A phenylalanine, flanked in sequence by a valine and an isoleucine, sits in a largely hydrophobic patch on the HNH homing endonuclease from Pacinivirus. This patch is the site for a 63-residue minibinder. Every structure and binding outcome described here is a computed prediction, not a measurement.

Target, possibly one domain of the protein: MHEIYLPIPEFENYEVSNFGNVRSTKRTKPILLKPDVTNHQHTQYARVTLSKEGITYRIAVHRLVAKVFIPNPHNKPHVNHIDNNGINNHVSNLEWCTHVENMQHSAKQGRQDLARKLGCEAASAKCELEMNQRFKIEMGDRFIKSETEGNRRYVTYVCKFCRYTYKTRSDLMPIKRHGICNSCAKEQDIV

Starting binder: SREEQEEALAELAALAEKQFKRYLDRRFGRRGGGDARRRRASYRIFLKSLPEFMEYARRALSQ

A model of the two together, with the target as the first chain:
């Protein structure tokens, strides 16, 4: 899925992407906003600060992505992270829910993850699982997914330093830079 | 590019429908079983909202 930006309703000079990146369009060249990641009783959320008419608002990124990219015809009040990773704000990981559905999702996902883990799959799926496990070990919750598009494998991840979500070819990311974008690697003198 | 944007929009529409069908299955049971009448009514509400979103998104990207 290619990254696209759409305007944020009620915040005229801001856009959000289907990857969960937020940018200001107040200037000719858009400026990416660095999200603030808050740990609260084992729950992480990424938030950005937006301004409107001189007033600042601290808003959860996952709500912005869902509001802009996911139809909500039943007007559900909450947004759930399907994988329970609060910094994975990619649109494919978000769904509108009620409080009751959110609690049921967490319990059900635990049972389904166990059942899937015990299942056997083809050899190609085993190889893919091993690669994903390596990325998960090195990046933790900052690993979002890997996927094949054409003859190339891509990894989507959250940068350790700037916390932007990037999609890049897996063969172009050196092992020293797993989970660190090119700009931050240069700033930190990582070869 | 215009082609990458249209591909992303098509993928977003497919994702929204897939997630909504999972919701319908949880709420009303699978097609052919459960409460088929209420399932169809809820799906019609979704079918009205998705084209409106897609039109809005295309307009925003064209500017």
């Amino acid at each position: 899925m290619h990254e696209i930006y759409l305007p944020i309703p009620e915040f005229e000079n801001y856009e959000v992407s289907n990857f969960g990146n937020v940018r200001s369009t107040k200037r000719t060249k858009p400026i990416l906003l660095k999200p603030d990641v808050t740990n609260h009783q084992h729950t992480q959320y990424a938030r950005v600060t937006l301004s409107k008419e001189g007033i600042t608002y601290r808003i959860a990124v996952h709500r912005l992505v869902a509001k802009v990219f996911i139809p909500n015809p039943h007007n559900k009040p909450h947004v759930n992270h399907i994988d329970n990773n609060g910094i994975n704000n990619h649109v494919s990981n978000l769904e509108w829910c009620t409080h009751v559905e959110n609690m049921q999702h967490s319990a059900k996902q635990g049972r389904q993850d166990l059942a899937r883990k015990l299942g056997c799959e083809a050899a190609s799926a085993k190889c893919e699982l091993e690669m994903n496990q390596r990325f998960k070990i090195e990046m933790g919750d900052r690993f979002i997914k890997s996927e094949t598009e054409g003859n190339r494998r891509y990894v989507t991840y959250v940068c350790k330093f700037c916390r932007y979500t990037y999609k890049t070819r897996s063969d172009l990311m050196p092992i020293k830079r797993h989970g660190i974008c090119n700009s931050c690697a240069k700033e930190q003198d990582i070869v | 590019s215009r082609e990458e944007q249209e591909e992303a929009l098509a993928e977003l529409a497919a994702l929204a429908e897939k997630q909504f069908k999972r919701y319908l299955d949880r709420r009303f049971g699978r097609r052919g079983g459960g409460d088929a009448r209420r399932r169809r009514a809820s799906y019609r509400i979704f079918l009205k909202s998705l084209p409106e979103f897609m039109e809005y998104a295309r307009r925003a990207l064209s500017q």

In the starting model, the binder's first helix runs from the target's N-terminus, past Phe69 and Val91, to the target loop carrying Pro71, Pro73 and His74. The second helix returns along that loop toward target Leu6 and Pro7.

## Design 1: L15M+Y23K

In the first helix, binder Leu15 rests on target Val91 and Ser92, and binder Tyr23 on target His74 and Lys76. What happens with methionine and lysine in their places?

Prediction: The modelled interaction gets weaker. Met15 reaches target Met1, Phe69 and Val91. Lys23 hydrogen-bonds to the backbone of target Trp96 but sits near Lys76, so repulsion may contribute. The starting binder stays.

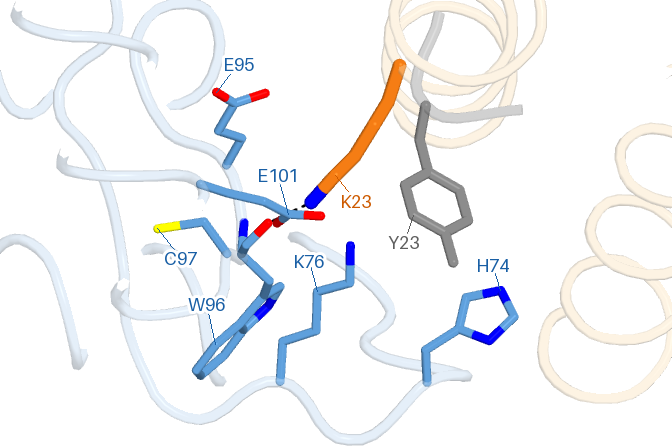
Y23K is shown with the old side chain gray, the new one orange, and target residues, including His74, Lys76 and Trp96, blue. These views use one predicted model apiece and draw its polar contacts as dashes; some don't hold up in repeat predictions, and the text doesn't count them.

## Design 2: Y23S

What if binder Tyr23, lying against target His74 and Lys76, becomes a small serine instead?

Prediction: This is a predicted gain. Ser23 hydrogen-bonds to target Lys76, suggesting that a compact, neutral hydroxyl suits this positive neighbour. Y23S is carried forward.

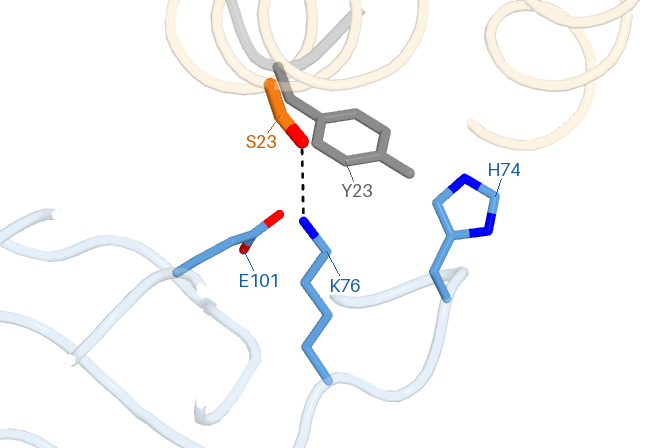
Y23S is shown beside target His74, Lys76 and Glu101.

## Design 3: L12F+S42L+F46L+Y56E

Binder Leu12 nestles among target Met1, Ile4, Phe69 and Val91. Binder Ser42, Phe46 and Tyr56 only graze target His74, Pro73 and Pro7, respectively. How does replacing all four play out?

Prediction: The predicted loss is large, and the binder cannot be placed reliably. Phenylalanine may crowd the space around position 12, though any of these substitutions could contribute.

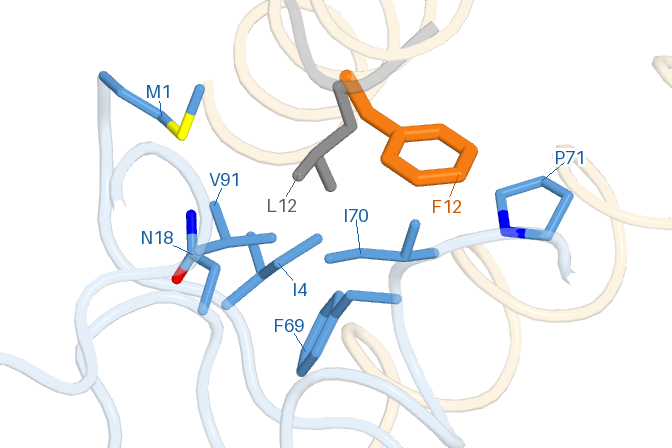
L12F is laid onto the earlier design's pose, among target Met1, Ile4, Phe69 and Val91.

## Design 4: E4I+L12Q+L15F+F53Y

Here binder Leu12 turns polar within its hydrophobic cluster. The binder also replaces Glu4 (on target His2), Leu15 (on target Val91 and Ser92) and Phe53 (on target Phe69 and Pro71). What should we expect?

Prediction: The design is predicted to bind far more weakly, with no dependable arrangement to inspect. Burying a glutamine amide is one plausible cost among several.

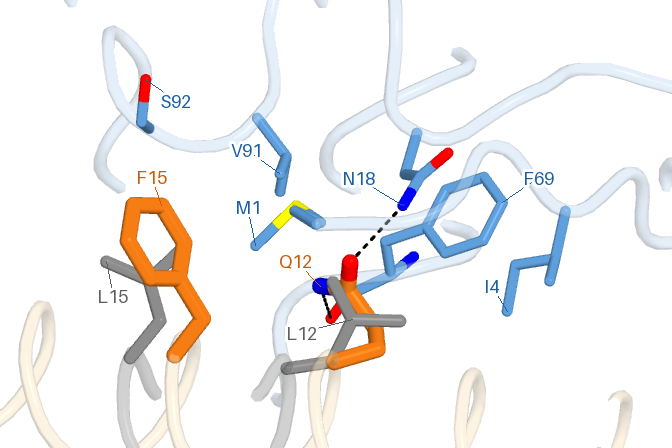
L12Q+L15F is shown with target Ile4, Phe69, Val91 and Ser92.

## Design 5: L50N

Leu50, in the binder's second helix, only brushes target Pro71. Does an asparagine there matter?

Prediction: It is predicted to be damaging. Asn50 still brushes that proline, and binder Ile45 gains contact with target Pro73, so the contacts do not explain the loss. Asparagine's low helix propensity might.

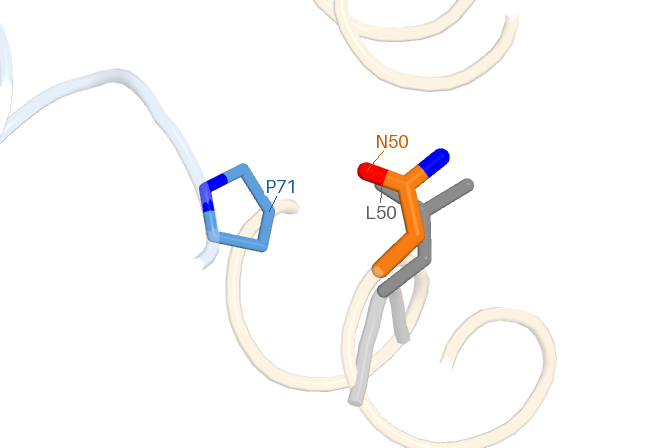
L50N is shown next to target Pro71.

## Design 6: R26N+A60F

Binder Arg26 forms a salt bridge with target Glu95 but lies near the target's positive Lys76. Binder Ala60 touches target Pro7. What comes of removing the charge and enlarging the alanine?

Prediction: Binding is predicted to be worse. Asn26 has no lasting target contact. Phe60 reaches target Leu6 and Pro7, while binder Ala8 loses target Ile4 and binder Phe53 trades target Pro71 for Leu6. Either the missing salt bridge or the added bulk could be responsible.

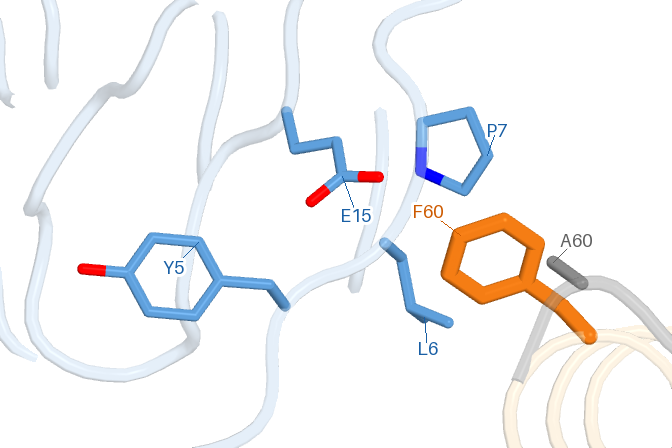
A60F is shown with target Tyr5, Leu6 and Pro7.

## Design 7: I45M+F53M

Binder Ile45 skims target Pro73 and His74, while binder Phe53 lies on target Phe69 and Pro71. How do two methionines compare?

Prediction: The pair is predicted to be advantageous. Met45 settles against target Pro73 and His74, Met53 adds target Ile70, and binder Gln19 hydrogen-bonds to the backbone of target Ser92. Flexible, unbranched side chains may follow this loop more closely, though neither can be credited alone. Both join Y23S in the best design so far.

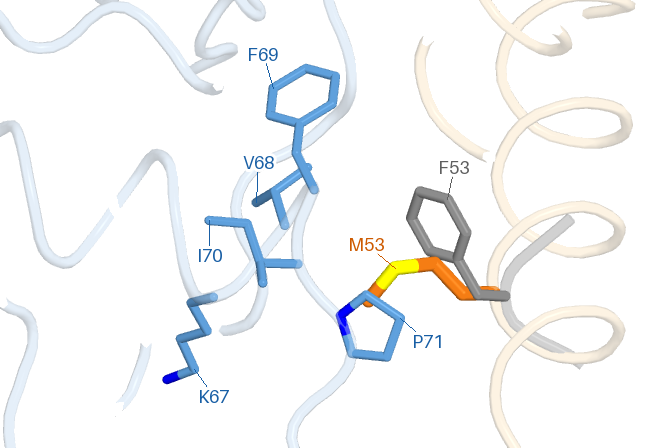
F53M is shown against target Phe69, Ile70 and Pro71.

## Design 8: S49Q+M53F

Binder Ser49 lightly touches target Pro71 and Pro73, and binder Met53 covers target Phe69, Ile70 and Pro71. What if the serine becomes glutamine and the phenylalanine returns?

Prediction: The modelled interaction gets much weaker. Gln49 meets target Pro73, but Phe53 lacks the contact with target Ile70. The start of the binder's first helix also loses contacts with target His2 and Ile4, despite gains further along. Perhaps the rigid ring changes how the helices sit.

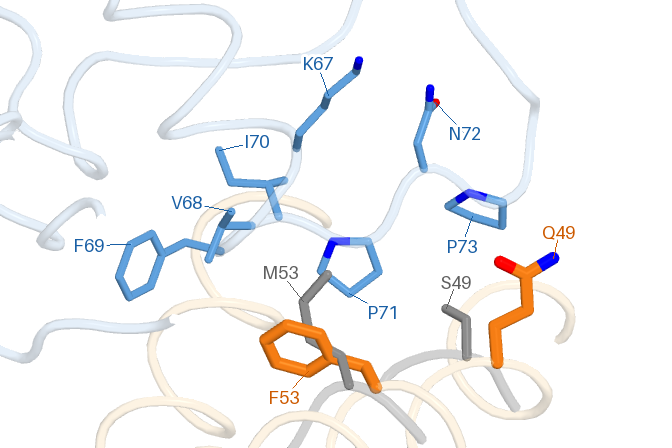
S49Q+M53F is shown along target Phe69, Ile70, Pro71 and Pro73.

## Design 9: L12I

Binder Leu12 contacts target Met1, Ile4, Phe69 and Val91. What does its isomer do there?

Prediction: Isoleucine is predicted to be tolerated, with little change. It exchanges target Val91 for Asn18, and binder Gln5 picks up target Ile4. Similar size and hydrophobicity probably preserve the fit. The best design so far keeps leucine.

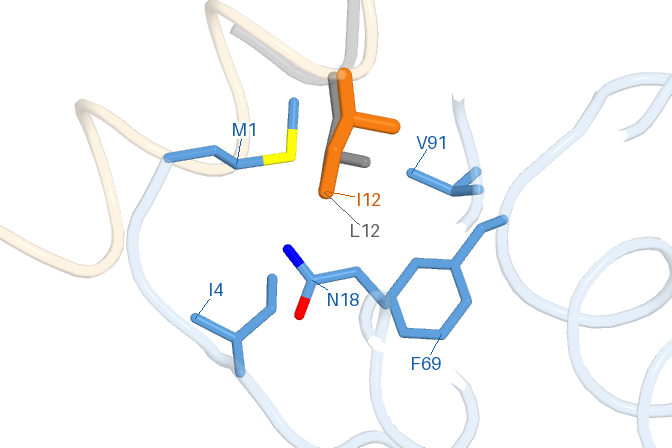
L12I is shown among target Met1, Ile4, Asn18, Phe69 and Val91.

## Design 10: L12I+L15I+Q19L+M53F

Binder Leu12, Leu15 and Met53 cover the patch around target Phe69 and Val91, and binder Gln19 bonds to the backbone of target Ser92. How does an entirely hydrophobic set of replacements fare?

Prediction: The result is a predicted loss, and the binder shifts. Leu19 lies on target Ile70, Val91 and Ser92 without the hydrogen bond. Ile15 reaches target Met1 and Phe53 target Val68, but Ile12 retains only target Ile4. The new packing apparently does not repay what is lost.

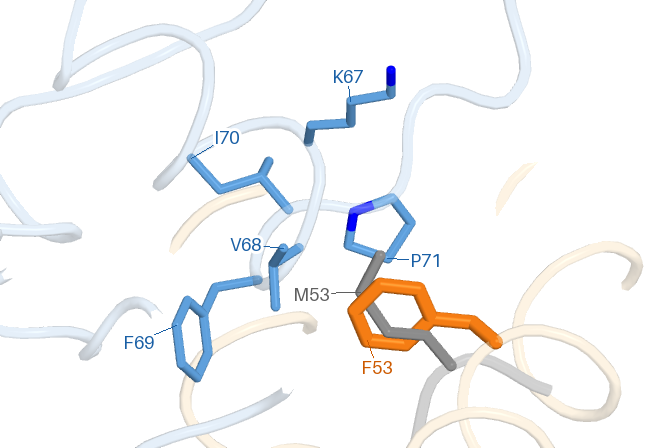
M53F is shown with target Val68, Phe69, Ile70 and Pro71.

## Design 11: F46M+A60F

Binder Phe46 rests on target Pro71, and binder Ala60 on target Pro7. What follows from removing one ring and adding another?

Prediction: The design is predicted to bind far worse. Met46 merely grazes target Pro73, Phe60 spreads over target Leu6 and Pro7, and binder Ser42 loses its hydrogen bond to target His74. Both designs containing A60F lose ground, which suggests limited room there without isolating the cause.

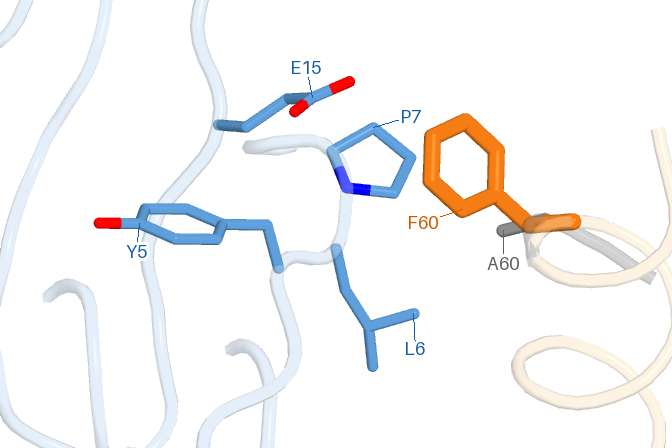
A60F is shown beside target Leu6, Pro7 and Glu15.

## Design 12: L50V+Y56M

Binder Leu50 and Tyr56 make only glancing contact with target Pro71 and Pro7, respectively. Do valine and methionine change anything?

Prediction: The binder is predicted to bind more weakly. Val50 remains marginal, Met56 has no persistent contact, and binder Gln19 gains a hydrogen bond to the backbone of target Leu94. These contacts offer little explanation, although valine, like asparagine, favors helices less than leucine does.

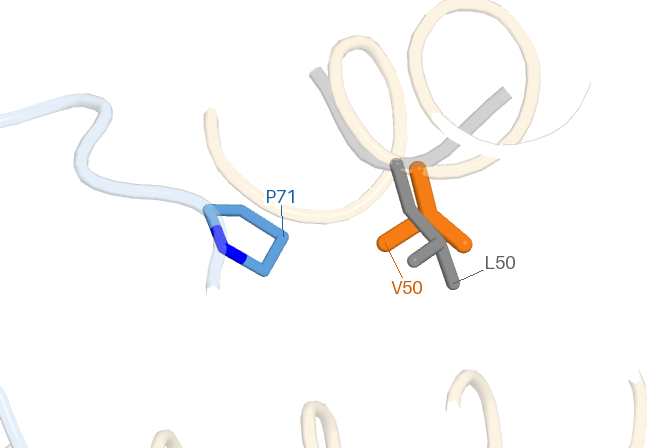
L50V is shown near target Pro71.

## Design 13: L12Q+A16K

Binder Leu12 sits in the cluster around target Phe69, and one turn along, binder Ala16 meets target Pro71. What do glutamine and lysine bring?

Prediction: They are predicted to be severely damaging, and no trustworthy complex emerges. As in the earlier design with L12Q, a polar group among hydrophobic residues is a likely cost, though the lysine may add to it.

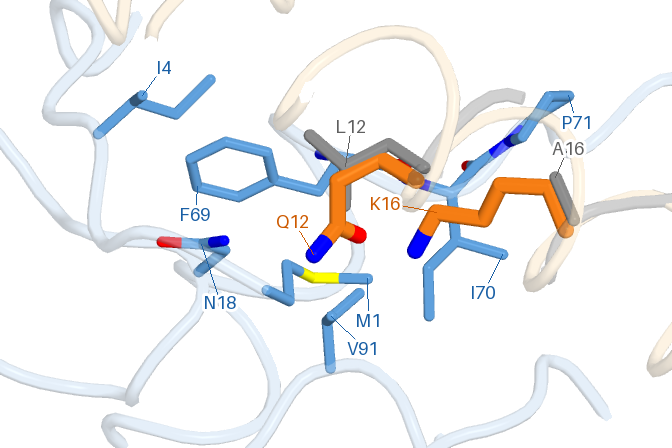
L12Q+A16K is laid onto the earlier design's pose, near target Ile4, Phe69, Pro71 and Val91.

## Design 14: L9V+L12M+L50I+Y56D

Binder Leu9 shares target Ile4 with binder Leu12, while binder Leu50 and Tyr56 skim target Pro71 and Pro7. How do three conservative swaps and an aspartate add up?

Prediction: They give a large predicted loss, leaving the binder's position uncertain. No contacts are available to explain it, but valine, isoleucine and aspartate could together destabilize the helices.

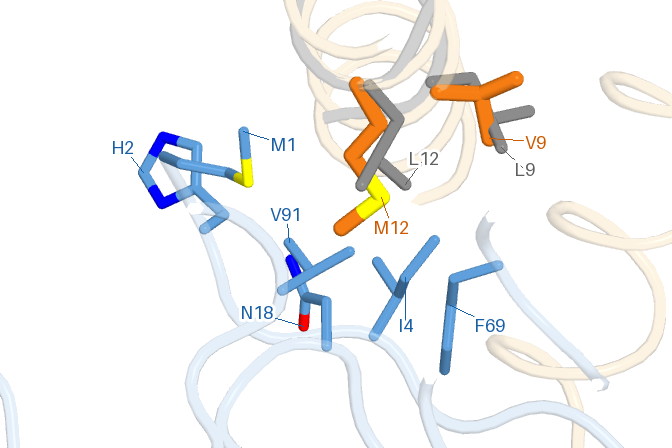
L9V+L12M is shown with target Met1, Ile4, Phe69 and Val91.

## Design 15: S49Q

Binder Ser49 lies just within reach of target Pro71 and Pro73. What does glutamine do on its own?

Prediction: The modelled interaction is essentially unchanged, even though Gln49 packs against both prolines and hydrogen-bonds to the backbone of target Asn72. Serine stays. This implicates M53F, alone or in combination with S49Q, in the large loss of design 8.

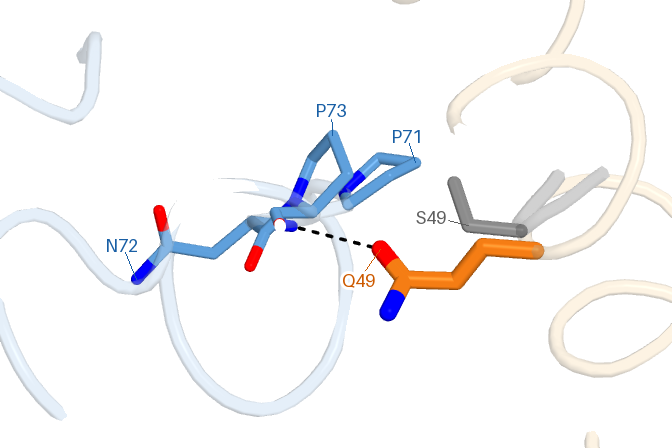
S49Q is shown beside target Pro71, Asn72 and Pro73.

## Design 16: Q5D+A16Q+P51A+Y56R

Binder Ala16 touches target Pro71. Binder Gln5 and Tyr56 graze target Ile4 and Pro7, and binder Pro51 has no regular target contact. What is the effect of changing all four?

Prediction: The design is predicted to bind more tightly. Gln16 spans target Ile70 and Pro71, Asp5 brushes target His2 and Ile4, and Ala51 and Arg56 make no sustained contact. Wider packing at position 16 or removal of a proline from the second helix could explain the gain. All four substitutions are carried forward.

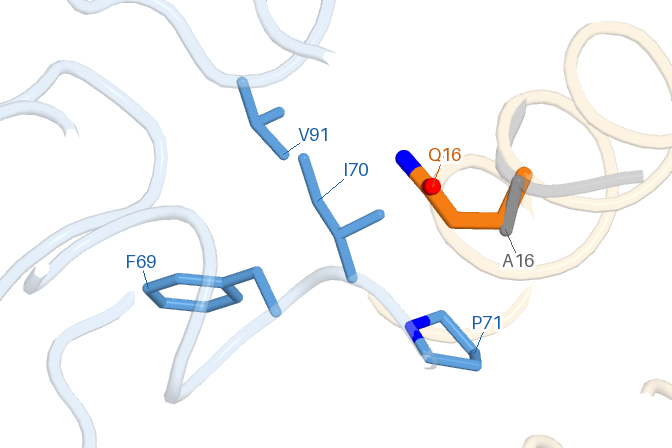
A16Q is shown with target Phe69, Ile70, Pro71 and Val91.

## Design 17: Q19D+M53Y

Binder Gln19 bonds to the backbone of target Ser92, and binder Met53 now stretches from target Val68 to Pro71. How do aspartate and tyrosine compare?

Prediction: The modelled interaction gets far weaker. Asp19 loses steady contact, and Tyr53 keeps only target Val68. Aspartate is shorter and lacks the amide's hydrogen-bond donor, while tyrosine may be too rigid for this surface. Neither is kept.

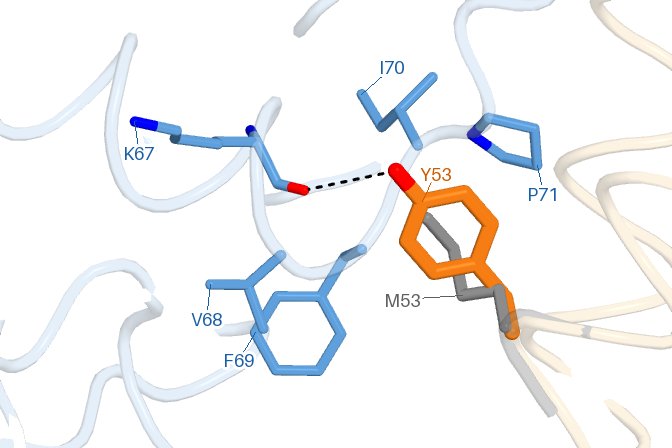
M53Y is shown against target Val68, Phe69, Ile70 and Pro71.

## What the target wants

The best design overall is design 16, which carries Q5D+A16Q+Y23S+I45M+P51A+F53M+Y56R and is predicted to bind far better than the start, with a confidently modelled interface.

Final binder: SREEDEEALAELAALQEKQFKRSLDRRFGRRGGGDARRRRASYRMFLKSLAEMMERARRALSQ

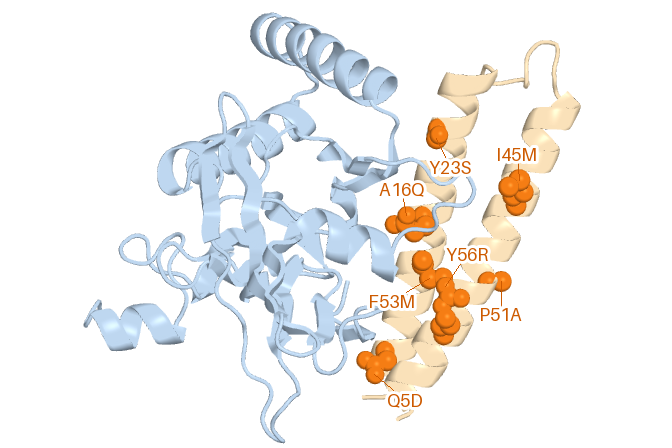
The final complex is shown with the target pale blue, the binder pale orange, and side chains that differ from the start as orange spheres.

The predictions favor a hydrophobic centre made of medium-sized, nonaromatic side chains. That means leucine or isoleucine at binder position 12, against target Met1, Ile4 and Phe69, and methionine at 53, along target Val68 to Pro71. Binder Leu9 and Leu15 extend this centre, while binder Gln16, Phe20, Met45, Phe46 and Leu50 cover the target loop from Ile70 to His74.

At the rim, the favored design has polar partners: binder Gln19 for the backbone of target Ser92, binder Arg26 for target Glu95, and binder Ser42 for target His74. A small, neutral serine is preferred at binder position 23, although its hydrogen bond to target Lys76 is not among the final contacts.

The predictions disfavor asparagine at binder position 50 and aromatic rings at 53. Less certainly, because these substitutions only appear alongside others, they also disfavor glutamine or phenylalanine at 12, lysine at 23, phenylalanine at 60, and giving up the amide at 19.